Q: What is the target, and where does the binder sit?

A: It is a DUF2007 domain-containing protein from Actinomycetota, possibly just one domain of it. The site spans a short strand, two helices and the C-terminal tail. All structures and effects here come from a prediction model, and real binding may differ.

Q: These are the sequences, numbered straight along each chain rather than by an antibody scheme.

Target: MAEATLTVVGDEMEAEALCGMLRTNGVECYYRRSDPSAAIAAYGAGFTMAGPTEVIVNEGDLEAARKLLPRG

Starting nanobody: QVQLQESGGGLVQAGDSLRLSCAASGRTSSSSLMGWFRQAPGKEREFVAASGRINLYADSVKGRFTISRNNAKNTVYLQMNSLKPEDTAVYYCVAMGYPGPDDDPGYELSFYWGQGTQVTVSS

Here is the predicted structure of the unmutated complex.
């Protein structure tokens, strides 16, 4: 199943909090520590120091998940 | 850069109501998501309710809690009715938003947390 990065947050506690909200609203969610090389490829060089934790959802849920976020 | 101040917590009996308030100061946006998480002793912080494009509720509080928001005052409210002992927790206000301007936001979702307000529901 294809996955997509929904957003990046500052740490695993914030990732778990966000994922808890998403799961309550029917969106499967997990998170992993940001890989600086992958973050540069996906979000550009300025992103690598912005956040340590990627919040990840199924690609098919990405649009629905963005509607649960500010400006998503 | 955003400060959150909670109020309205206290000690009540099961079945009572309380209304929590959280006022935001500093840089905020009407598109930010504001809401509440709670943490009972020995447990992880859990989602309660959020007011964004739509209002969201944890299953455990649906029908009992109502979130509302006054954007002009940058304030979110949580009306808690039919309180139960299992609602006992520290309730934290949260604001979530991207720090950049609306037309060019940053990539990291920023969380701003209040210091928390204690709600204790005795049986």
């Amino acid at each position: 199943m294809a996955e997509a990065t929904l957003t990046v947050v500052g740490d695993e506690m914030e990732a778990e909090a966000l994922c808890g909200m998403l799961r309550t609203n029917g969106v499967e969610c997990y998170y992993r520590r940001s890989d600086p090389s992958a973050a540069i490829a996906a979000y550009g060089a300025g992103f690598t120091m912005a956040g340590p934790t990627e919040v990840i959802v199924n690609e098919g849920d990405l649009e629905a998940a963005r509607k649960l976020l500010p400006r998503g | 850069q955003v400060q959150l101040q909670e109020s309205g917590g206290g000690l009540v009996q099961a079945g009572d109501s309380l209304r929590l308030s959280c006022a935001a100061s500093g840089r905020t946006s009407s598109s930010s998501l504001m809401g509440w998480f709670r943490q009972a002793p020995g447990k992880e912080r859990e989602f309660v309710a959020a007011s964004g494009r739509i209002n969201l509720y944890a299953d455990s509080v649906k029908g009992r809690f109502t979130i509302s928001r006054n954007n002009a005052k940058n304030t979110v409210y949580l009306q808690m009715n039919s309180l139960k002992p299992e609602d006992t927790a520290v309730y934290y206000c949260v604001a979530m938003g991207y720090p950049g301007p609306d037309d060019d936001p940053g990539y990291e979702l920023s969380f701003y947390w209040g210091q928390g307000t204690q709600v204790t529901v005795s049986s």

The starting design is our first reference. What does A58Y+E108Q do?

A: Binder Ala58 in CDR2 grazes target Thr24, while Glu108 in CDR3 rests on Val9 and hydrogen-bonds to the Gly10 backbone. Predicted binding is essentially unchanged. Tyr58 still only grazes, and Gln108 trades the hydrogen bond for contact with Val8, so that bond seems dispensable. The reference stays.

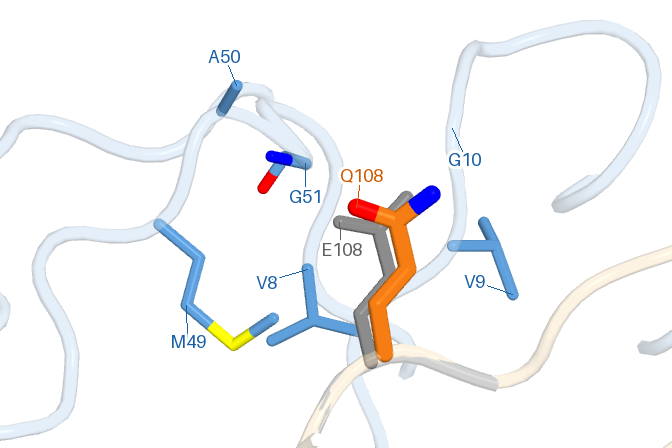
E108Q beside target Val8, Val9 and Gly10, with the old side chain gray, the new one orange and target residues blue. The close-ups each come from a single predicted structure, whose polar contacts are dashed; only those that persist from model to model count as bonds in the text.

Q: What about S31T+F111L?

A: Binder Ser31 in CDR1 touches and hydrogen-bonds to target Arg71; Phe111 in CDR3 lies against Val9 and Glu14. The variant is far less likely to bind, by the model, and has no reliable placement. Leucine may cover that surface less well than a ring, but either replacement could be responsible.

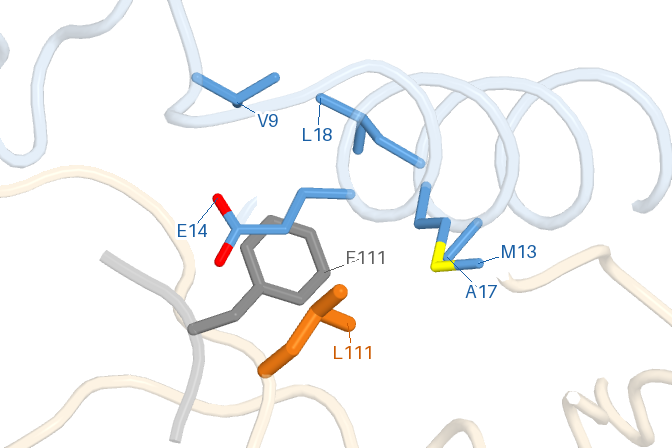
F111L with target Val9, Glu14, Ala17 and Leu18.

Q: And R53N+D102Y?

A: Binder Arg53 in CDR2 lies along target Lys67 and hydrogen-bonds to the backbones of Arg66 and Lys67. Asp102 in CDR3 brushes Arg71. Predicted binding is weaker. Asn53 keeps only the bond to Lys67, and Tyr102 finds no lasting partner. Asparagine may be too short to engage this helix end fully.

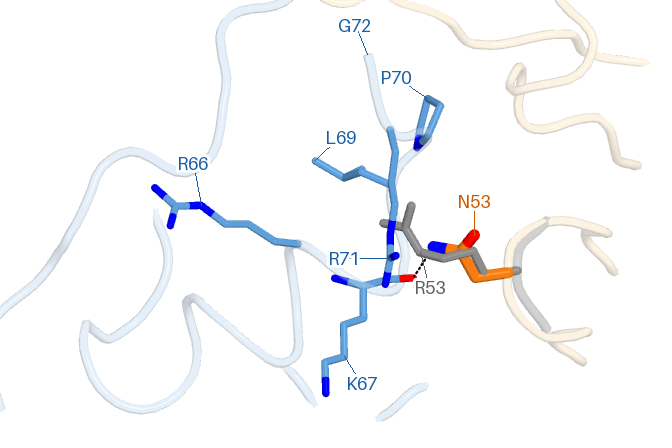
R53N near target Arg66, Lys67 and Arg71.

Q: How does S31Y+R53Y fare?

A: It replaces the binder's polar contacts with target Arg71 and the Arg66–Lys67 backbone. Predicted binding is greatly reduced, and the model cannot settle on a complex. Two bulky rings may be hard to fit around the start of the tail.

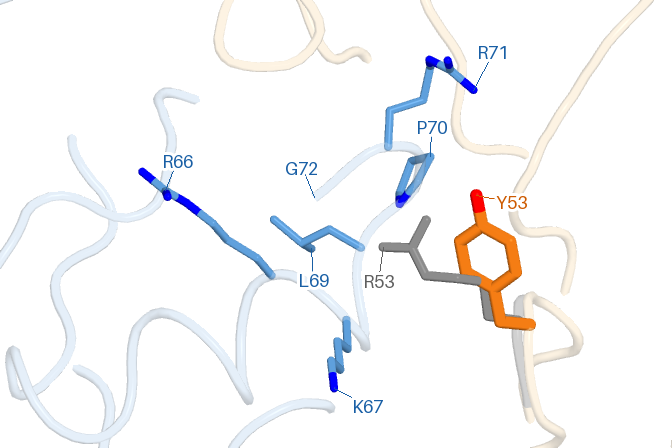
R53Y laid onto the reference pose, near target Arg66, Lys67 and Arg71.

Q: What happens with G97D+L109I?

A: Both are in CDR3. Binder Gly97 skims target Pro70. Leu109 nestles against Thr7, Val9 and Pro70, and its backbone hydrogen-bonds to that of Val8. Predicted binding is much weaker. Asp97 still skims Pro70, but Ile109 touches only Thr7 and Leu69, the backbone bond is gone, and binder Tyr98 loses its bond to Thr7. Isoleucine's branch near the backbone may upset the pairing, though the added charge could also matter.

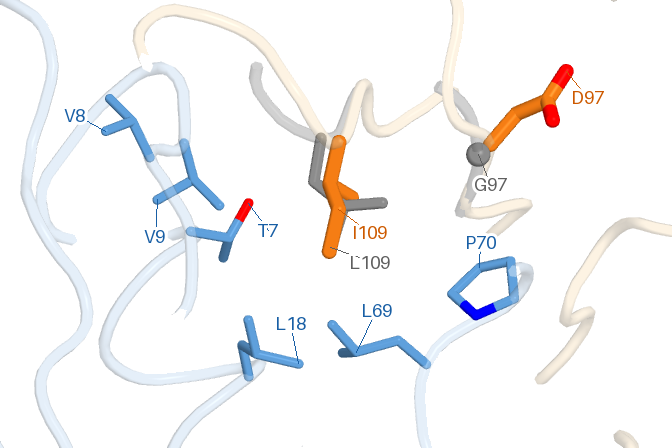
L109I and G97D with target Thr7, Val8, Val9, Leu69 and Pro70.

Q: What about R53Y+L109A?

A: Binder Arg53 holds the target's helix end at Lys67, and Leu109 bridges strand and tail. By the model, this variant is much less likely to bind, with no dependable pose. Alanine would leave leucine's space largely empty, but Tyr53 is also suspect.

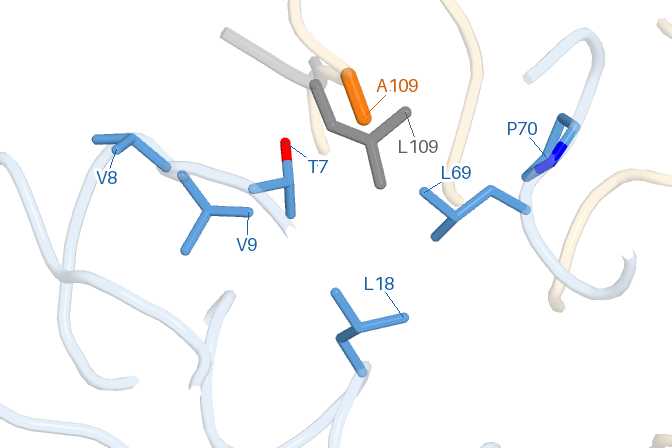
L109A with target Thr7, Val8, Val9 and Pro70.

Q: And S31N+F111I?

A: Binder Ser31 bonds to target Arg71, and Phe111 covers Val9 and Glu14. Predicted binding falls sharply. Asn31 only brushes the tail, while Ile111 keeps Glu14 but loses Val9. Isoleucine plausibly lacks the reach to span strand and helix.

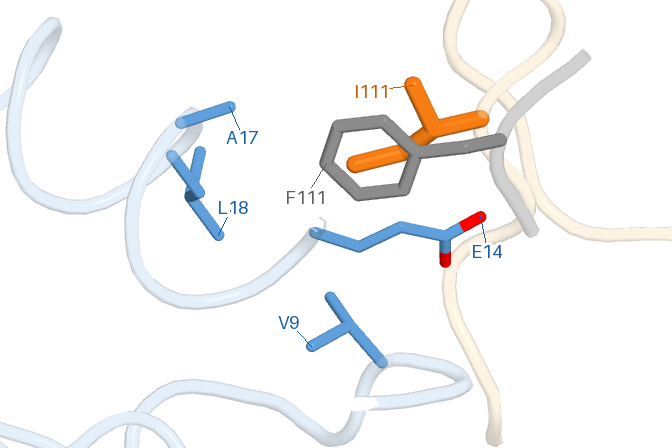
F111I with target Val9, Glu14, Ala17 and Leu18.

Q: What does S31N+G97Q+E108V do?

A: Binder Ser31 meets target Arg71, Gly97 skims Pro70, and Glu108 contacts Val9 and Gly10. Predicted binding is improved, and this becomes the reference. Asn31 rests on Arg71, Gln97 still skims Pro70, and Val108 sits against target Val8, Val9 and Phe47. A nonpolar side chain probably suits that oily patch, although no replacement is isolated. Asn31's presence here also points toward Ile111 as the previous variant's problem.

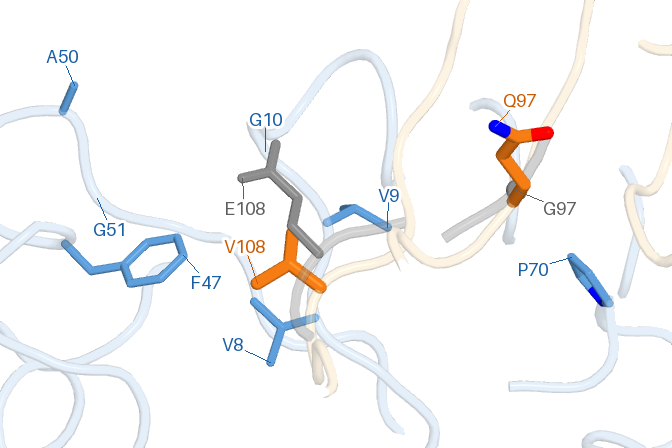
E108V and G97Q with target Val8, Val9, Phe47 and Pro70.

Q: How about R53E+F111N?

A: Binder Arg53 now touches target Lys67 and Arg71, close to the latter's positive charge, and bonds to the Leu69 backbone. Phe111 still covers Val9 and Glu14. Predicted binding is far weaker, with no trustworthy pose. Glutamate ought to complement the nearby charges, but any benefit may be swamped by putting polar asparagine on a largely nonpolar surface.

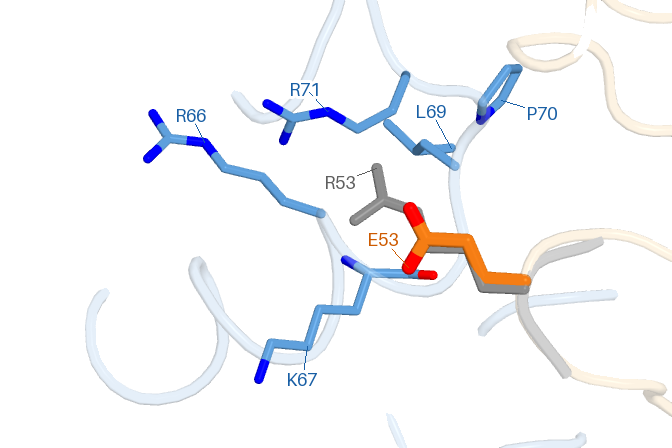
R53E laid onto the reference pose, near target Lys67, Leu69 and Arg71.

Q: And L33Y+L109K?

A: Binder Leu33 in CDR1 touches target Met21 and Pro70. Leu109 pairs with the Val8 backbone and touches Val9 and Pro70. The variant is far less likely to bind, by the model, which finds no convincing arrangement. Tyrosine may crowd its spot, and lysine would bring charge into nonpolar surroundings.

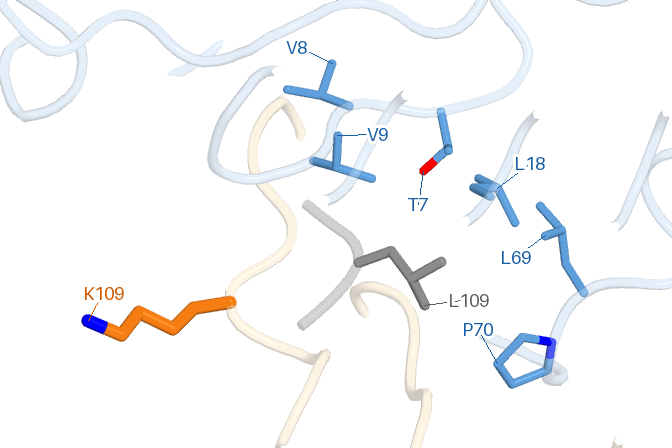
L109K laid onto the reference pose, among target Val8, Val9, Leu18 and Pro70.

Q: What comes of I54T+V108I?

A: Binder Ile54 in CDR2 leans on target Leu68, and Val108 on Val8, Val9 and Phe47. Predicted binding is about the same, so the reference stays. Thr54 makes no persistent contact, and Ile108 keeps only the two valines. Neither lost contact appears essential.

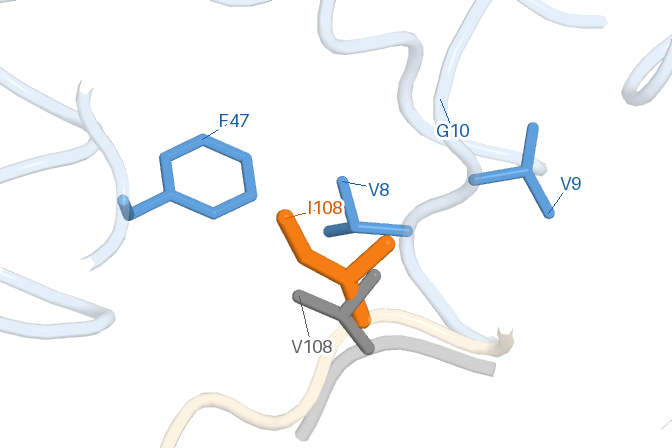
V108I with target Val8, Val9 and Phe47.

Q: What about L56V+Y98S?

A: Binder Leu56 in CDR2 spans target Met21, Asn25 and Leu68. Tyr98 in CDR3 hydrogen-bonds to Thr7 and touches Gly72. Predicted binding is reduced. Val56 reaches only Asn25, Ser98 holds nothing steadily, and binder residues 108 and 109 slip off Val9. Both new side chains are probably too short to bridge their partners.

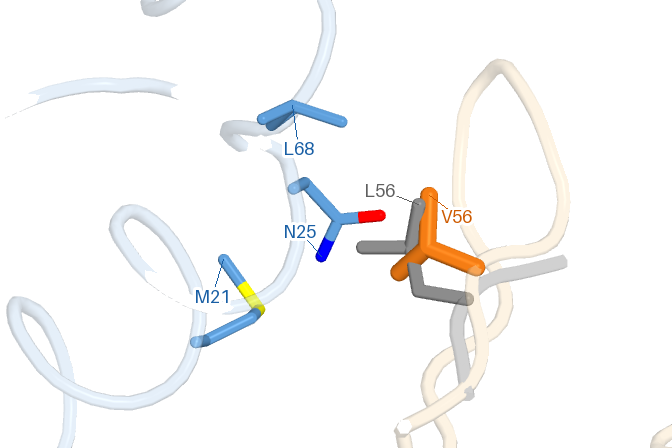
L56V with target Met21, Asn25 and Leu68.

Q: And Y98F+Y107R+L109Y?

A: In the binder's CDR3, Tyr98 bonds to target Thr7, Tyr107 grazes Thr7 and Val8, and Leu109 pairs with Val8. Predicted binding is much weaker. Arg107 gains a salt bridge to Glu14, but Phe98 lacks the hydroxyl for Thr7, and Tyr109 bonds to the Pro70 backbone instead of Val8. The loop seems to lose its grip on the strand, which the salt bridge does not make up for.

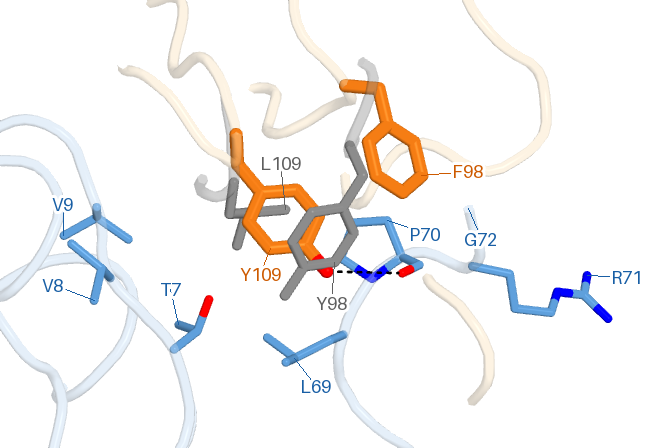
L109Y and Y98F with target Thr7, Val8, Pro70 and Arg71.

Q: What does T28I+D103P+Y107G do?

A: Binder Thr28 in CDR1 and Asp103 in CDR3 have no regular target partner, and Tyr107 only grazes the strand. Predicted binding is effectively unchanged, and the reference stays. None of the new residues makes lasting contact, suggesting that these positions are peripheral.

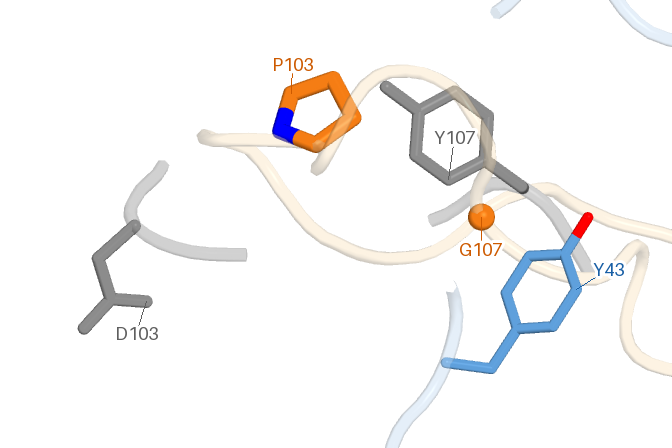
Y107G and D103P with target Tyr43.

Q: How does L33V+G106P fare?

A: Binder Leu33 touches target Met21 and Pro70, while Gly106 in CDR3 has no stable contact. The variant is more likely to bind, by the model, and becomes the reference. Val33 sits on Leu69 and Pro70, and Phe111 now also reaches Leu18. Pro106 stays clear of the target. Valine may allow closer seating, or proline may stiffen the loop.

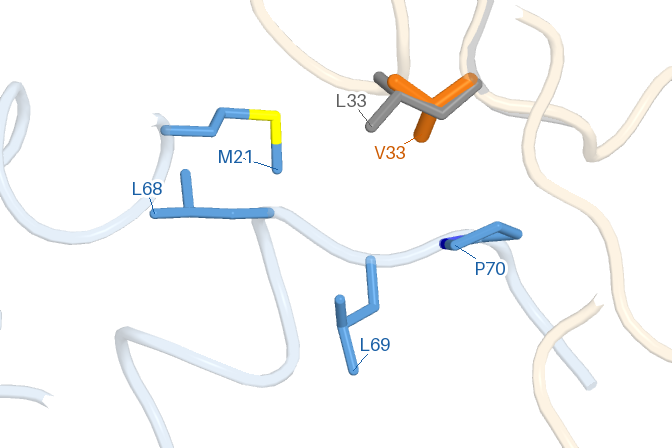
L33V with target Met21, Leu69 and Pro70.

Q: What about R53K+I54Y+F111Y?

A: Binder Arg53 touches target Lys67 and Arg71, Ile54 touches Leu68, and Phe111 covers Val9, Glu14 and Leu18. Predicted binding is greatly reduced, and no credible pose emerges. Even one added hydroxyl may be unwelcome at 111, though the CDR2 replacements could share the blame.

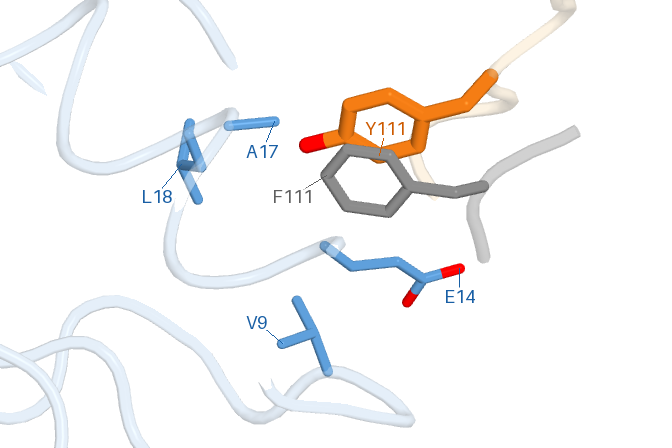
F111Y with target Val9, Glu14, Ala17 and Leu18.

Q: And V33L+R53Q+S110D?

A: Binder Val33 rests on target Leu69 and Pro70, Arg53 lies by Lys67 and Arg71, and Ser110 in CDR3 has no consistent partner. Predicted binding holds level, leaving the reference in place. Leu33 returns to Met21 and Pro70, and Asp110 stays free. Gln53 keeps both contacts without the charge repulsion and bonds to the Arg66 and Leu69 backbones. That may offset the loss of the Ile54–Leu68 and Phe111–Leu18 contacts.

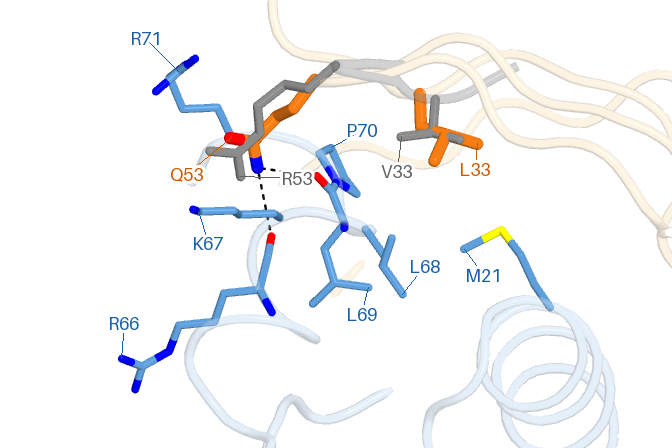
R53Q and V33L with target Met21, Arg66, Lys67, Leu69, Pro70 and Arg71.

Q: What happens with S32A+V33S+I54R?

A: Binder Ser32 in CDR1 brushes target Pro70, Val33 covers Leu69 and Pro70, and Ile54 meets Leu68. By the model, the variant is much less likely to bind, and its placement is uncertain. Serine would weaken a nonpolar contact, and arginine would add charge near an already positive stretch; either could contribute.

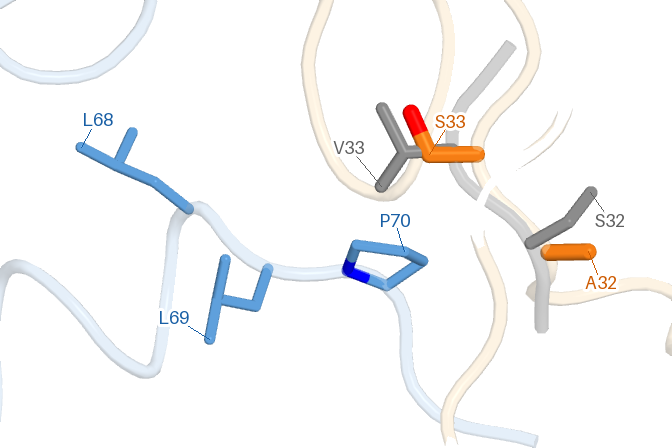
V33S and S32A with target Leu68, Leu69 and Pro70.

Q: And P106W+L109I+F111H?

A: Binder Pro106 is clear of the target, Leu109 engages target Val8, Val9 and Pro70, and Phe111 covers Val9, Glu14 and Leu18. Predicted binding is far weaker, without a reliable pose. Isoleucine and the more polar histidine probably disturb the shared packing around Val9; tryptophan's role is unknown.

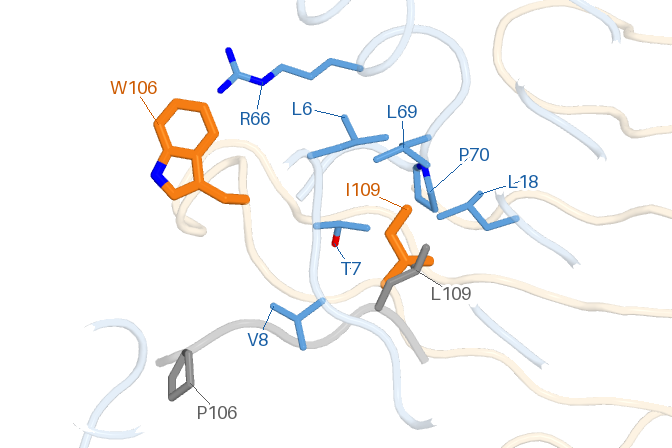
L109I and P106W laid onto the reference pose, with target Thr7, Val8, Leu69 and Pro70.

Q: Which design is best overall?

A: The one carrying S31N+L33V+G97Q+G106P+E108V. Its predicted binding is far stronger than the starting design's, and the model is confident in its interface.

Final nanobody: QVQLQESGGGLVQAGDSLRLSCAASGRTSSNSVMGWFRQAPGKEREFVAASGRINLYADSVKGRFTISRNNAKNTVYLQMNSLKPEDTAVYYCVAMQYPGPDDDPPYVLSFYWGQGTQVTVSS

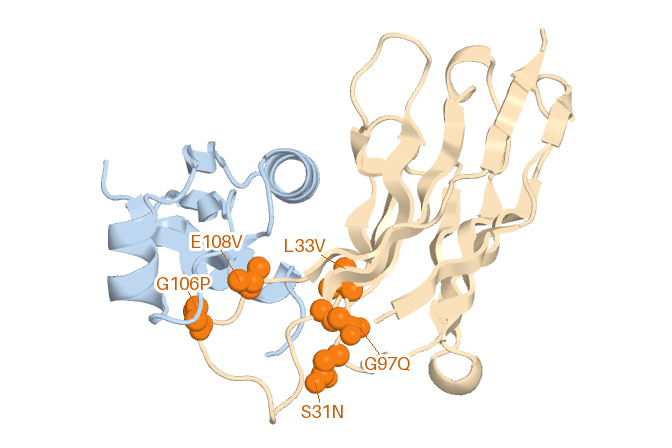
The final complex, with the target pale blue, the binder pale orange and side chains that differ from the start as orange spheres.

Q: What does this target want from a binder?

A: The predictions favor a mostly nonpolar surface centered on binder Leu109, paired with the target's Val8 backbone, and Phe111, covering Val9, Glu14 and Leu18. Every variant altering either has much weaker predicted binding, though always alongside other replacements.

Around them, the model favors valine or isoleucine at binder 108 against the strand, valine or leucine at 33 against target Pro70, Leu56 across the two helices, and Tyr98 bonded to target Thr7. Position 53 seems to suit arginine or glutamine, long side chains able to donate hydrogen bonds to the target backbone. Asn31, Gln97 and Pro106 belong to the best design, with their individual value unresolved. The binder's framework Phe37, Phe47 and Trp113 rest on the target helix bearing Ala17 and Met21, and are untested.

The predictions argue against shortening the bridging side chains, putting polar or charged groups on the nonpolar patches, and placing bulky rings beside the tail.